# Fitting a nanobody to a helical face of a GreA/GreB factor

How does a protein grip a surface where alanine and glycine alternate with bulky and charged residues? Such a surface is uneven in both shape and polarity, and a binder must match the two at once. Here the target is a GreA/GreB family elongation factor from Verrucomicrobiaceae, and the site is mostly helical, with a short stretch of strand.

Target sequence: MNSPLLSEADLARLESIHDLTSPPPQPSHEQRLALAGYLAFAAATDDPSSLDLRVGFGDEVILLSPSDATDDFRLRIVMPHEADPAEGRISVLAPVSLAVLGHEKGRVVSWQANGAMRQMRIAEVRKQREASLAPLSS

Starting nanobody: QVQLQESGGGLVQAGGSLRLSCAASGTIDSIRATGWYRQAPGKERELVAGIASNGRTFYADSVKSRFTISRDNAKNTVYLQMNSLKPEDTAVYYCAAVLIVSGFIFYWGQGTQVTVSS

Backbone model:
Amino acid sequence: MNSPLLSEADLARLESIHDLTSPPPQPSHEQRLALAGYLAFAAATDDPSSLDLRVGFGDEVILLSPSDATDDFRLRIVMPHEADPAEGRISVLAPVSLAVLGHEKGRVVSWQANGAMRQMRIAEVRKQREASLAPLSS
Amino acid sequence: QVQLQESGGGLVQAGGSLRLSCAASGTIDSIRATGWYRQAPGKERELVAGIASNGRTFYADSVKSRFTISRDNAKNTVYLQMNSLKPEDTAVYYCAAVLIVSGFIFYWGQGTQVTVSS
Repeated sequence: MNSPLLSEADLARLESIHDLTSPPPQPSHEQRLALAGYLAFAAATDDPSSLDLRVGFGDEVILLSPSDATDDFRLRIVMPHEADPAEGRISVLAPVSLAVLGHEKGRVVSWQANGAMRQMRIAEVRKQREASLAPLSS
Repeated sequence: QVQLQESGGGLVQAGGSLRLSCAASGTIDSIRATGWYRQAPGKERELVAGIASNGRTFYADSVKSRFTISRDNAKNTVYLQMNSLKPEDTAVYYCAAVLIVSGFIFYWGQGTQVTVSS
């Protein structure tokens, strides 16, 4: 199972960003092409049990470096206008977000940051079932 | 690895037409989207048009209705038909491909010059 798998709602969120019908900030030119590629590869489901271990919008995600035990990254993927990096809310348009969105816990993912490839494993996915205000501090 | 080769650029008078080609070779099954970008002197590179592997197309507002992106799967080639060309379309045009392997990877062609004279 190598394709990302999304809820219908998450797919609709991505479509609105690609079609420029969501609130600003709009995707950059490169972000728009990357999102088009993601959407061509992703699948959607209306079966919630298929998504139990998959990263969706609003889920708390913990990434661990396979090569540096002190290097971890915690995030929630949100719409671009909802981004607040100080609170761990990371725009879906960020490279790390597109690398993890729709993928299963346990998968090793890679993305470019600052001219270098980063690689991490999706160590935890904590599904958002109710509104959560838990801080992302460590 | 993917190699992208642009062709079809040149000098054309305003109101004229050109068709650019972007031929892809290598591990092309991983390509999920192909785009045409352009960069005019002193300006940032901008997306002109894109086509996803599922056939979805999209365009910059500045070229909508004048430019058409298309794909010939048998030739592994993406085309940009440029009609009603204006001097402000003068730029180096680049083909770019987005691949999904273990993340998103961009490959770029070397570019082809389009010059529109008044």

All structures and binding effects described here come from models, and none is an experimental result. Numbering runs sequentially along each chain rather than following an antibody scheme. Mutations are always in the binder, and each variant is built on and compared with the incumbent, the best design so far.

## CDR3 and CDR1

What does p.Val98Leu do in CDR3?

Prediction: It is expected to hurt badly. The binder's Val98 rests on target Leu33 and Ala34, whereas leucine keeps only Ala34. Elsewhere, binder Phe58 loses target Arg32, and binder Arg45 gains a backbone hydrogen bond to target His29. The longer side chain probably shifts the fit.

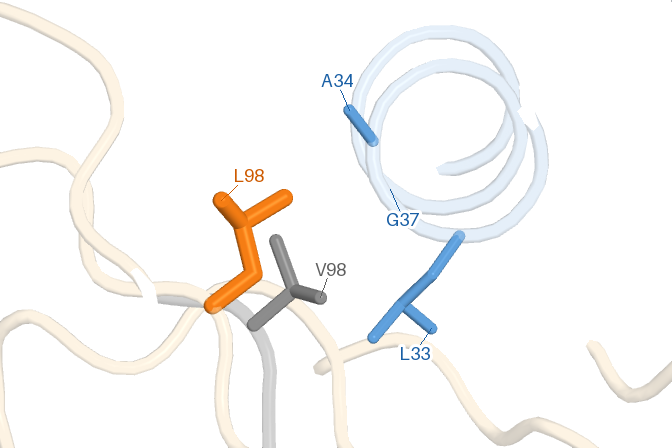
p.Val98Leu near target Leu33, Ala34 and Gly37, with the old side chain gray, the new one orange and target residues blue. In every panel, a dashed line is a polar contact in that particular model; a bond that most other predictions lack is treated as absent in the text.

How does p.Gly35Leu fare in CDR1?

Prediction: It comes out far behind. The binder's Gly35 only grazes target Leu33, and with leucine there the model cannot place the binder reliably. What looks like a gap may be room that the target's own side chain needs.

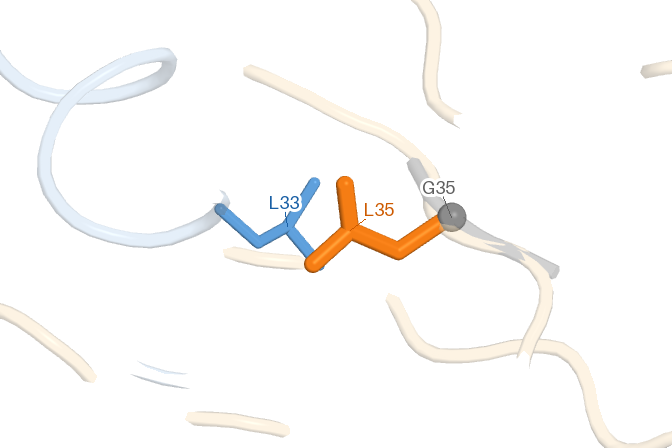
p.Gly35Leu, overlaid on the incumbent's pose, beside target Leu33.

What happens when CDR3 takes both p.Ile100Met and p.Ile105Thr?

Prediction: The modelled interaction gets stronger, and this variant becomes the incumbent. Binder Ile100 lies against target Gly37 and Phe41, while the more flexible methionine merely brushes Phe41. Neither residue at binder position 105 makes a lasting contact. The contacts do not explain the gain, and neither mutation can be credited alone.

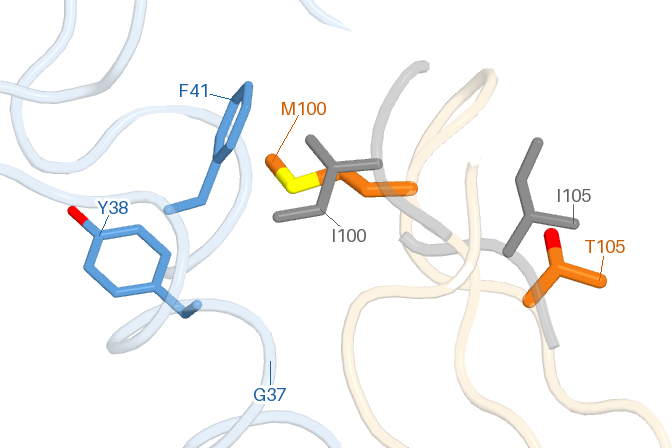
p.Ile100Met and p.Ile105Thr, with target Gly37, Tyr38 and Phe41.

What about p.Gly35Asp in CDR1?

Prediction: It is computed to be highly unfavorable. The glycine's light touch on target Leu33 gives way to an uncertain binding arrangement. Aspartate puts a charge beside a hydrophobic residue, but since leucine also fares poorly, lack of space is the simpler inference.

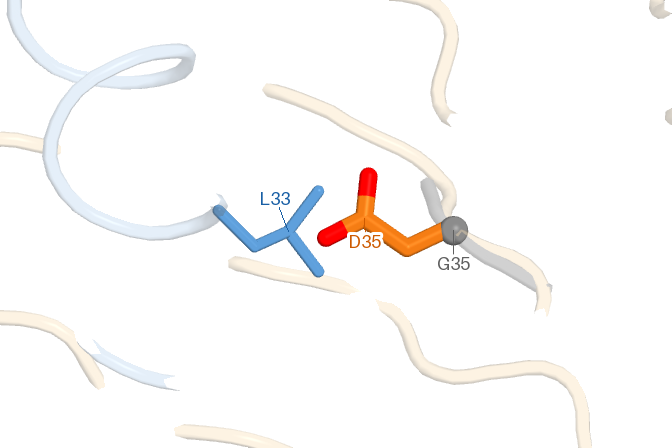
p.Gly35Asp, superimposed on the incumbent's pose, near target Leu33.

How does CDR1 respond to p.Ala33Arg?

Prediction: The modelled interaction gets much weaker. The binder's Ala33 sets its methyl group against the target's Leu33; with arginine, no dependable complex emerges. A long, charged side chain seems ill suited to this close, nonpolar contact.

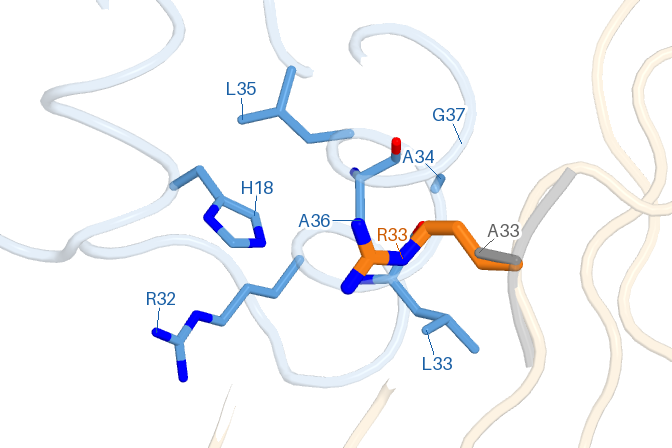
p.Ala33Arg in the incumbent's pose, with target His18 and the stretch from Arg32 to Gly37.

## CDR2 and CDR3

What follows from p.Phe58Arg in CDR2 together with p.Ala96Arg in CDR3?

Prediction: The pair is expected to hurt severely. Binder Phe58 spreads its ring over target His18, Arg32, Leu33 and Ala36, and binder Ala96 just reaches Leu33. With two arginines, the binder's placement becomes uncertain. Losing the ring or crowding Leu33 with charge could each be responsible.

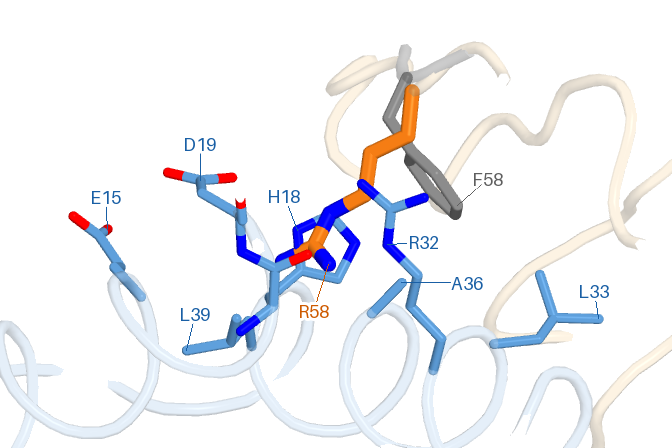
p.Phe58Arg, laid onto the incumbent's pose, near target His18, Arg32, Leu33 and Ala36.

How do p.Ala52Leu and p.Asn54Ile fare together in CDR2?

Prediction: They fall far behind the incumbent. Binder Ala52 skims target Ala36 and Ala40, and binder Asn54 leans on Ala40. Hydrophobic replacements suit alanines chemically, yet the model finds no trustworthy pose. Shape may be the obstacle, though this variant cannot show at which position.

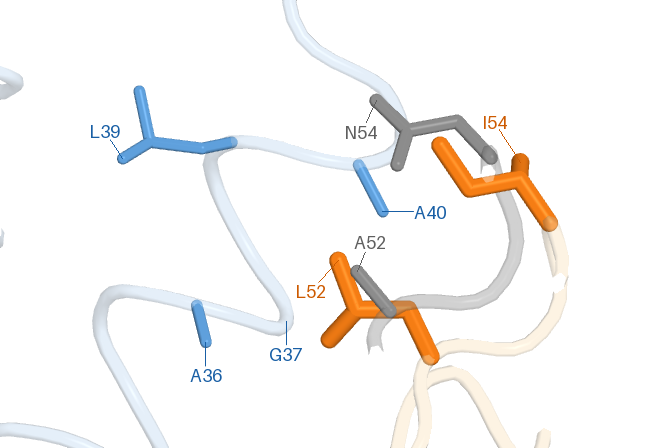
p.Ala52Leu and p.Asn54Ile, with target Ala36, Gly37, Leu39 and Ala40.

What is the effect of p.Leu99Thr in CDR3?

Prediction: It is expected to help, and it is carried forward. Neither leucine nor threonine steadily touches the target. In CDR2, however, binder Arg56 now lies against target His18 and recovers a hydrogen bond to it seen in the starting design. The benefit is presumably indirect, perhaps through loop shape, since threonine favors extended backbones.

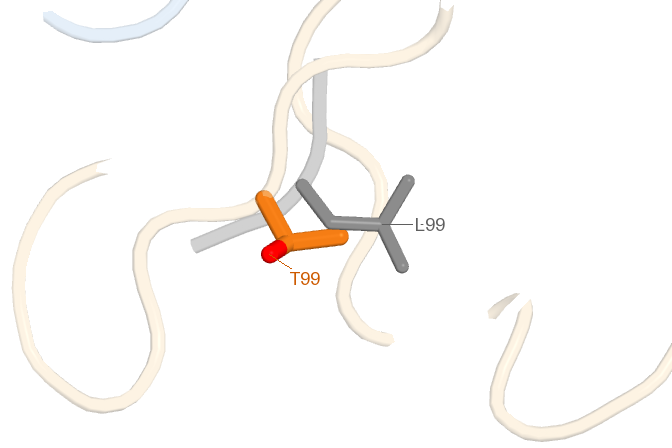
p.Leu99Thr, with no target residue close enough to be drawn.

## CDR1 and its CDR3 neighbor

How does p.Ala33Ser in CDR1 compare?

Prediction: It comes out behind. Like alanine, the binder's serine contacts target Leu33, and it adds both a hydrogen bond to that residue's backbone and a contact with target Ala36. The extra contacts do not account for the loss. Stripping water from the hydroxyl may cost more than the bond repays; both serine and arginine suggest a small, nonpolar site.

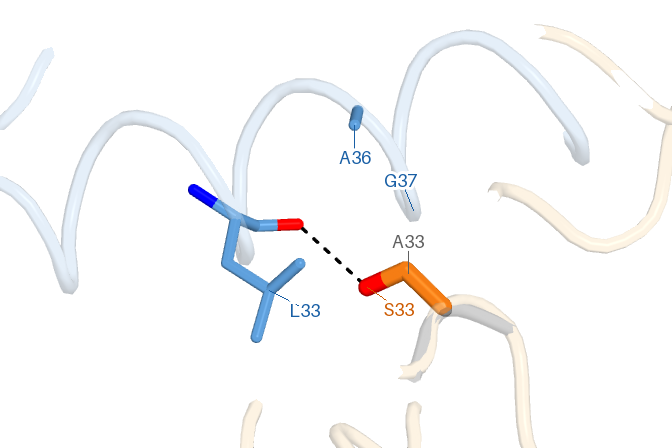
p.Ala33Ser beside target Leu33, Ala36 and Gly37.

What does p.Arg32Asp do in CDR1?

Prediction: The modelled interaction weakens sharply. Arginine and aspartate both lie against target Gly37 and Phe41, so the contact partners offer no explanation. One possibility is that a long, positively charged side chain suits the face of an aromatic ring better than a short, negative one.

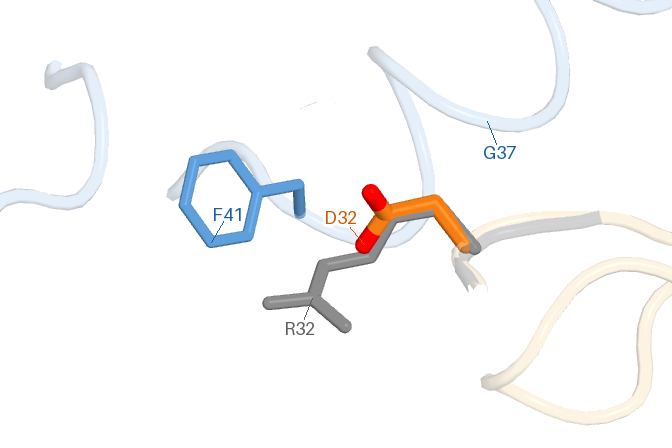
p.Arg32Asp with target Gly37 and Phe41.

What happens with p.Gly35Arg in CDR1 plus p.Gly103Lys in CDR3?

Prediction: The combination is computed to be very unfavorable. In the incumbent, Gly35 grazes target Leu33, and Gly103 forms a backbone-to-backbone hydrogen bond with target Ser110. The variant has no reliable pose. Earlier results at binder position 35 suggest that arginine could be enough to cause this, leaving the lysine's effect unknown.

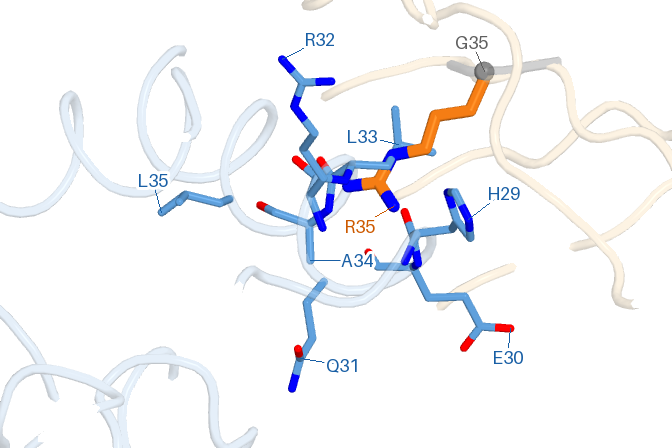
p.Gly35Arg, overlaid on the incumbent's pose, with target residues His29 through Leu35.

## CDR2

How does p.Ala52Leu behave on its own?

Prediction: It is expected to hurt greatly. The incumbent's Ala52 now sits against target Ala36, and leucine leaves the docking uncertain. This mutation is therefore damaging even without its earlier partner, probably because there is room for little beyond a methyl group.

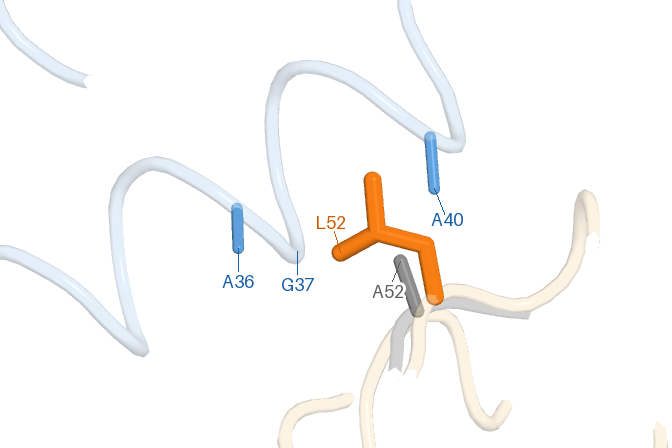
p.Ala52Leu near target Ala36, Gly37 and Ala40.

And p.Asn54Trp, in the same loop?

Prediction: It comes out well behind, by a wide margin. Binder Asn54 rests on target Ala40, but with tryptophan the model settles on no convincing complex. The large, rigid indole may be too much for a spot that a compact amide fills.

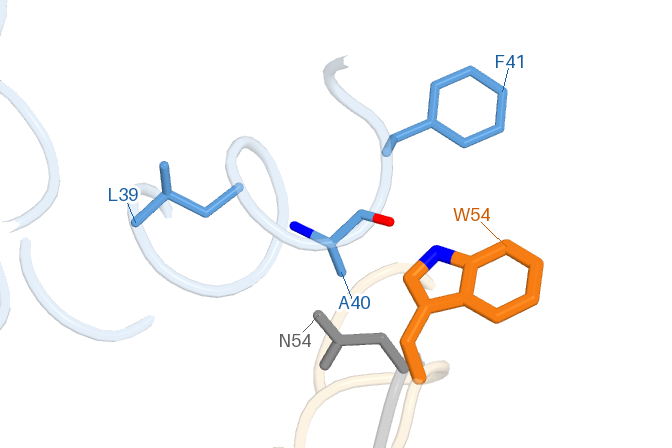
p.Asn54Trp, placed in the incumbent's pose, with target Leu39, Ala40 and Phe41.

What results from p.Gly50Asn with p.Arg56Asp, both in CDR2?

Prediction: The modelled interaction gets far weaker. Binder Arg56 forms salt bridges with target Glu15 and Asp19 and hydrogen-bonds to His18; aspartate keeps none of these. Binder Asn50 presses on target Leu33, which glycine hardly reached, and binder Phe58 loses Leu33 and Ala36. Charge repulsion and crowding are both plausible, and the variant does not separate them.

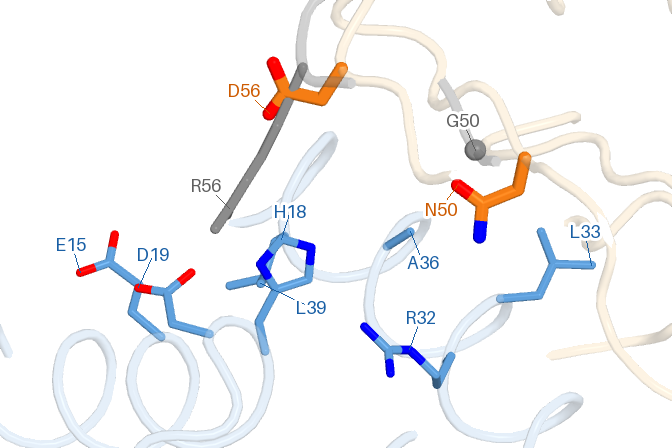
p.Gly50Asn and p.Arg56Asp, with target Glu15, His18, Asp19, Leu33 and Ala36.

## CDR3

What does p.Phe104Ile do?

Prediction: It comes out ahead and becomes the incumbent. Binder Phe104 contacts target Ala34, Tyr38 and Leu98; isoleucine keeps Ala34 and Leu98 but gives up Tyr38. Meanwhile, binder Val101 gains a backbone hydrogen bond to target Arg107, and binder Ser102 gains hydrogen bonds to target Ser110, one of them backbone to backbone. The smaller hydrophobic side chain may let the loop settle against the strand.

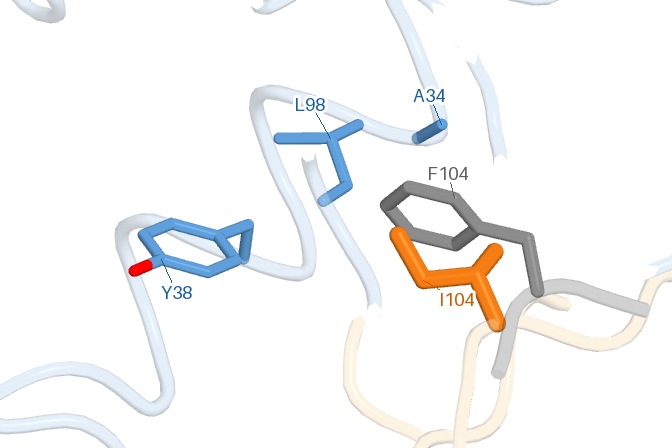
p.Phe104Ile with target Ala34, Tyr38 and Leu98.

## The whole interface

The best design carries p.Leu99Thr, p.Ile100Met, p.Phe104Ile and p.Ile105Thr, all in CDR3. It comes out far ahead of the start in the prediction, with a confidently modelled interface.

Final nanobody: QVQLQESGGGLVQAGGSLRLSCAASGTIDSIRATGWYRQAPGKERELVAGIASNGRTFYADSVKSRFTISRDNAKNTVYLQMNSLKPEDTAVYYCAAVTMVSGITFYWGQGTQVTVSS

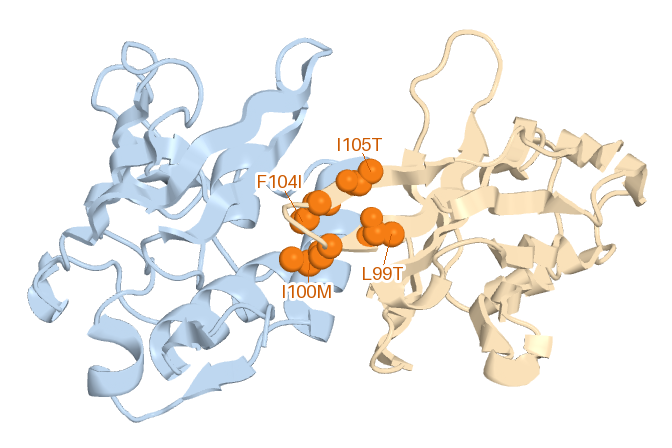
The final complex, with the target pale blue, the binder pale orange and side chains that differ from the start as orange spheres.

So what does this target want? Around its Leu33, Ala34 and Ala36, the predictions favor a close fit: binder Gly35, small nonpolar Ala33 and Ala52, and compact Val98. Binder Phe58, Tyr37 and Phe106 add aromatic cover, though none is tested alone.

Farther out, the modelled interface pairs binder Arg56 with target Glu15 and Asp19, and binder Arg45 with target Glu30. Binder Arg32 and Met100 meet target Phe41, and Asn54 sits on target Ala40. In CDR3, the predictions favor threonine at 99 and isoleucine at 104, with binder Val101 and Ser102 hydrogen-bonding to the target's strand.

They argue against added bulk at binder positions 35, 52, 54 and 98, polar groups at 33, and negative charge at 32 and probably 56. Here an extra contact is worth having only if the rest of the fit survives it.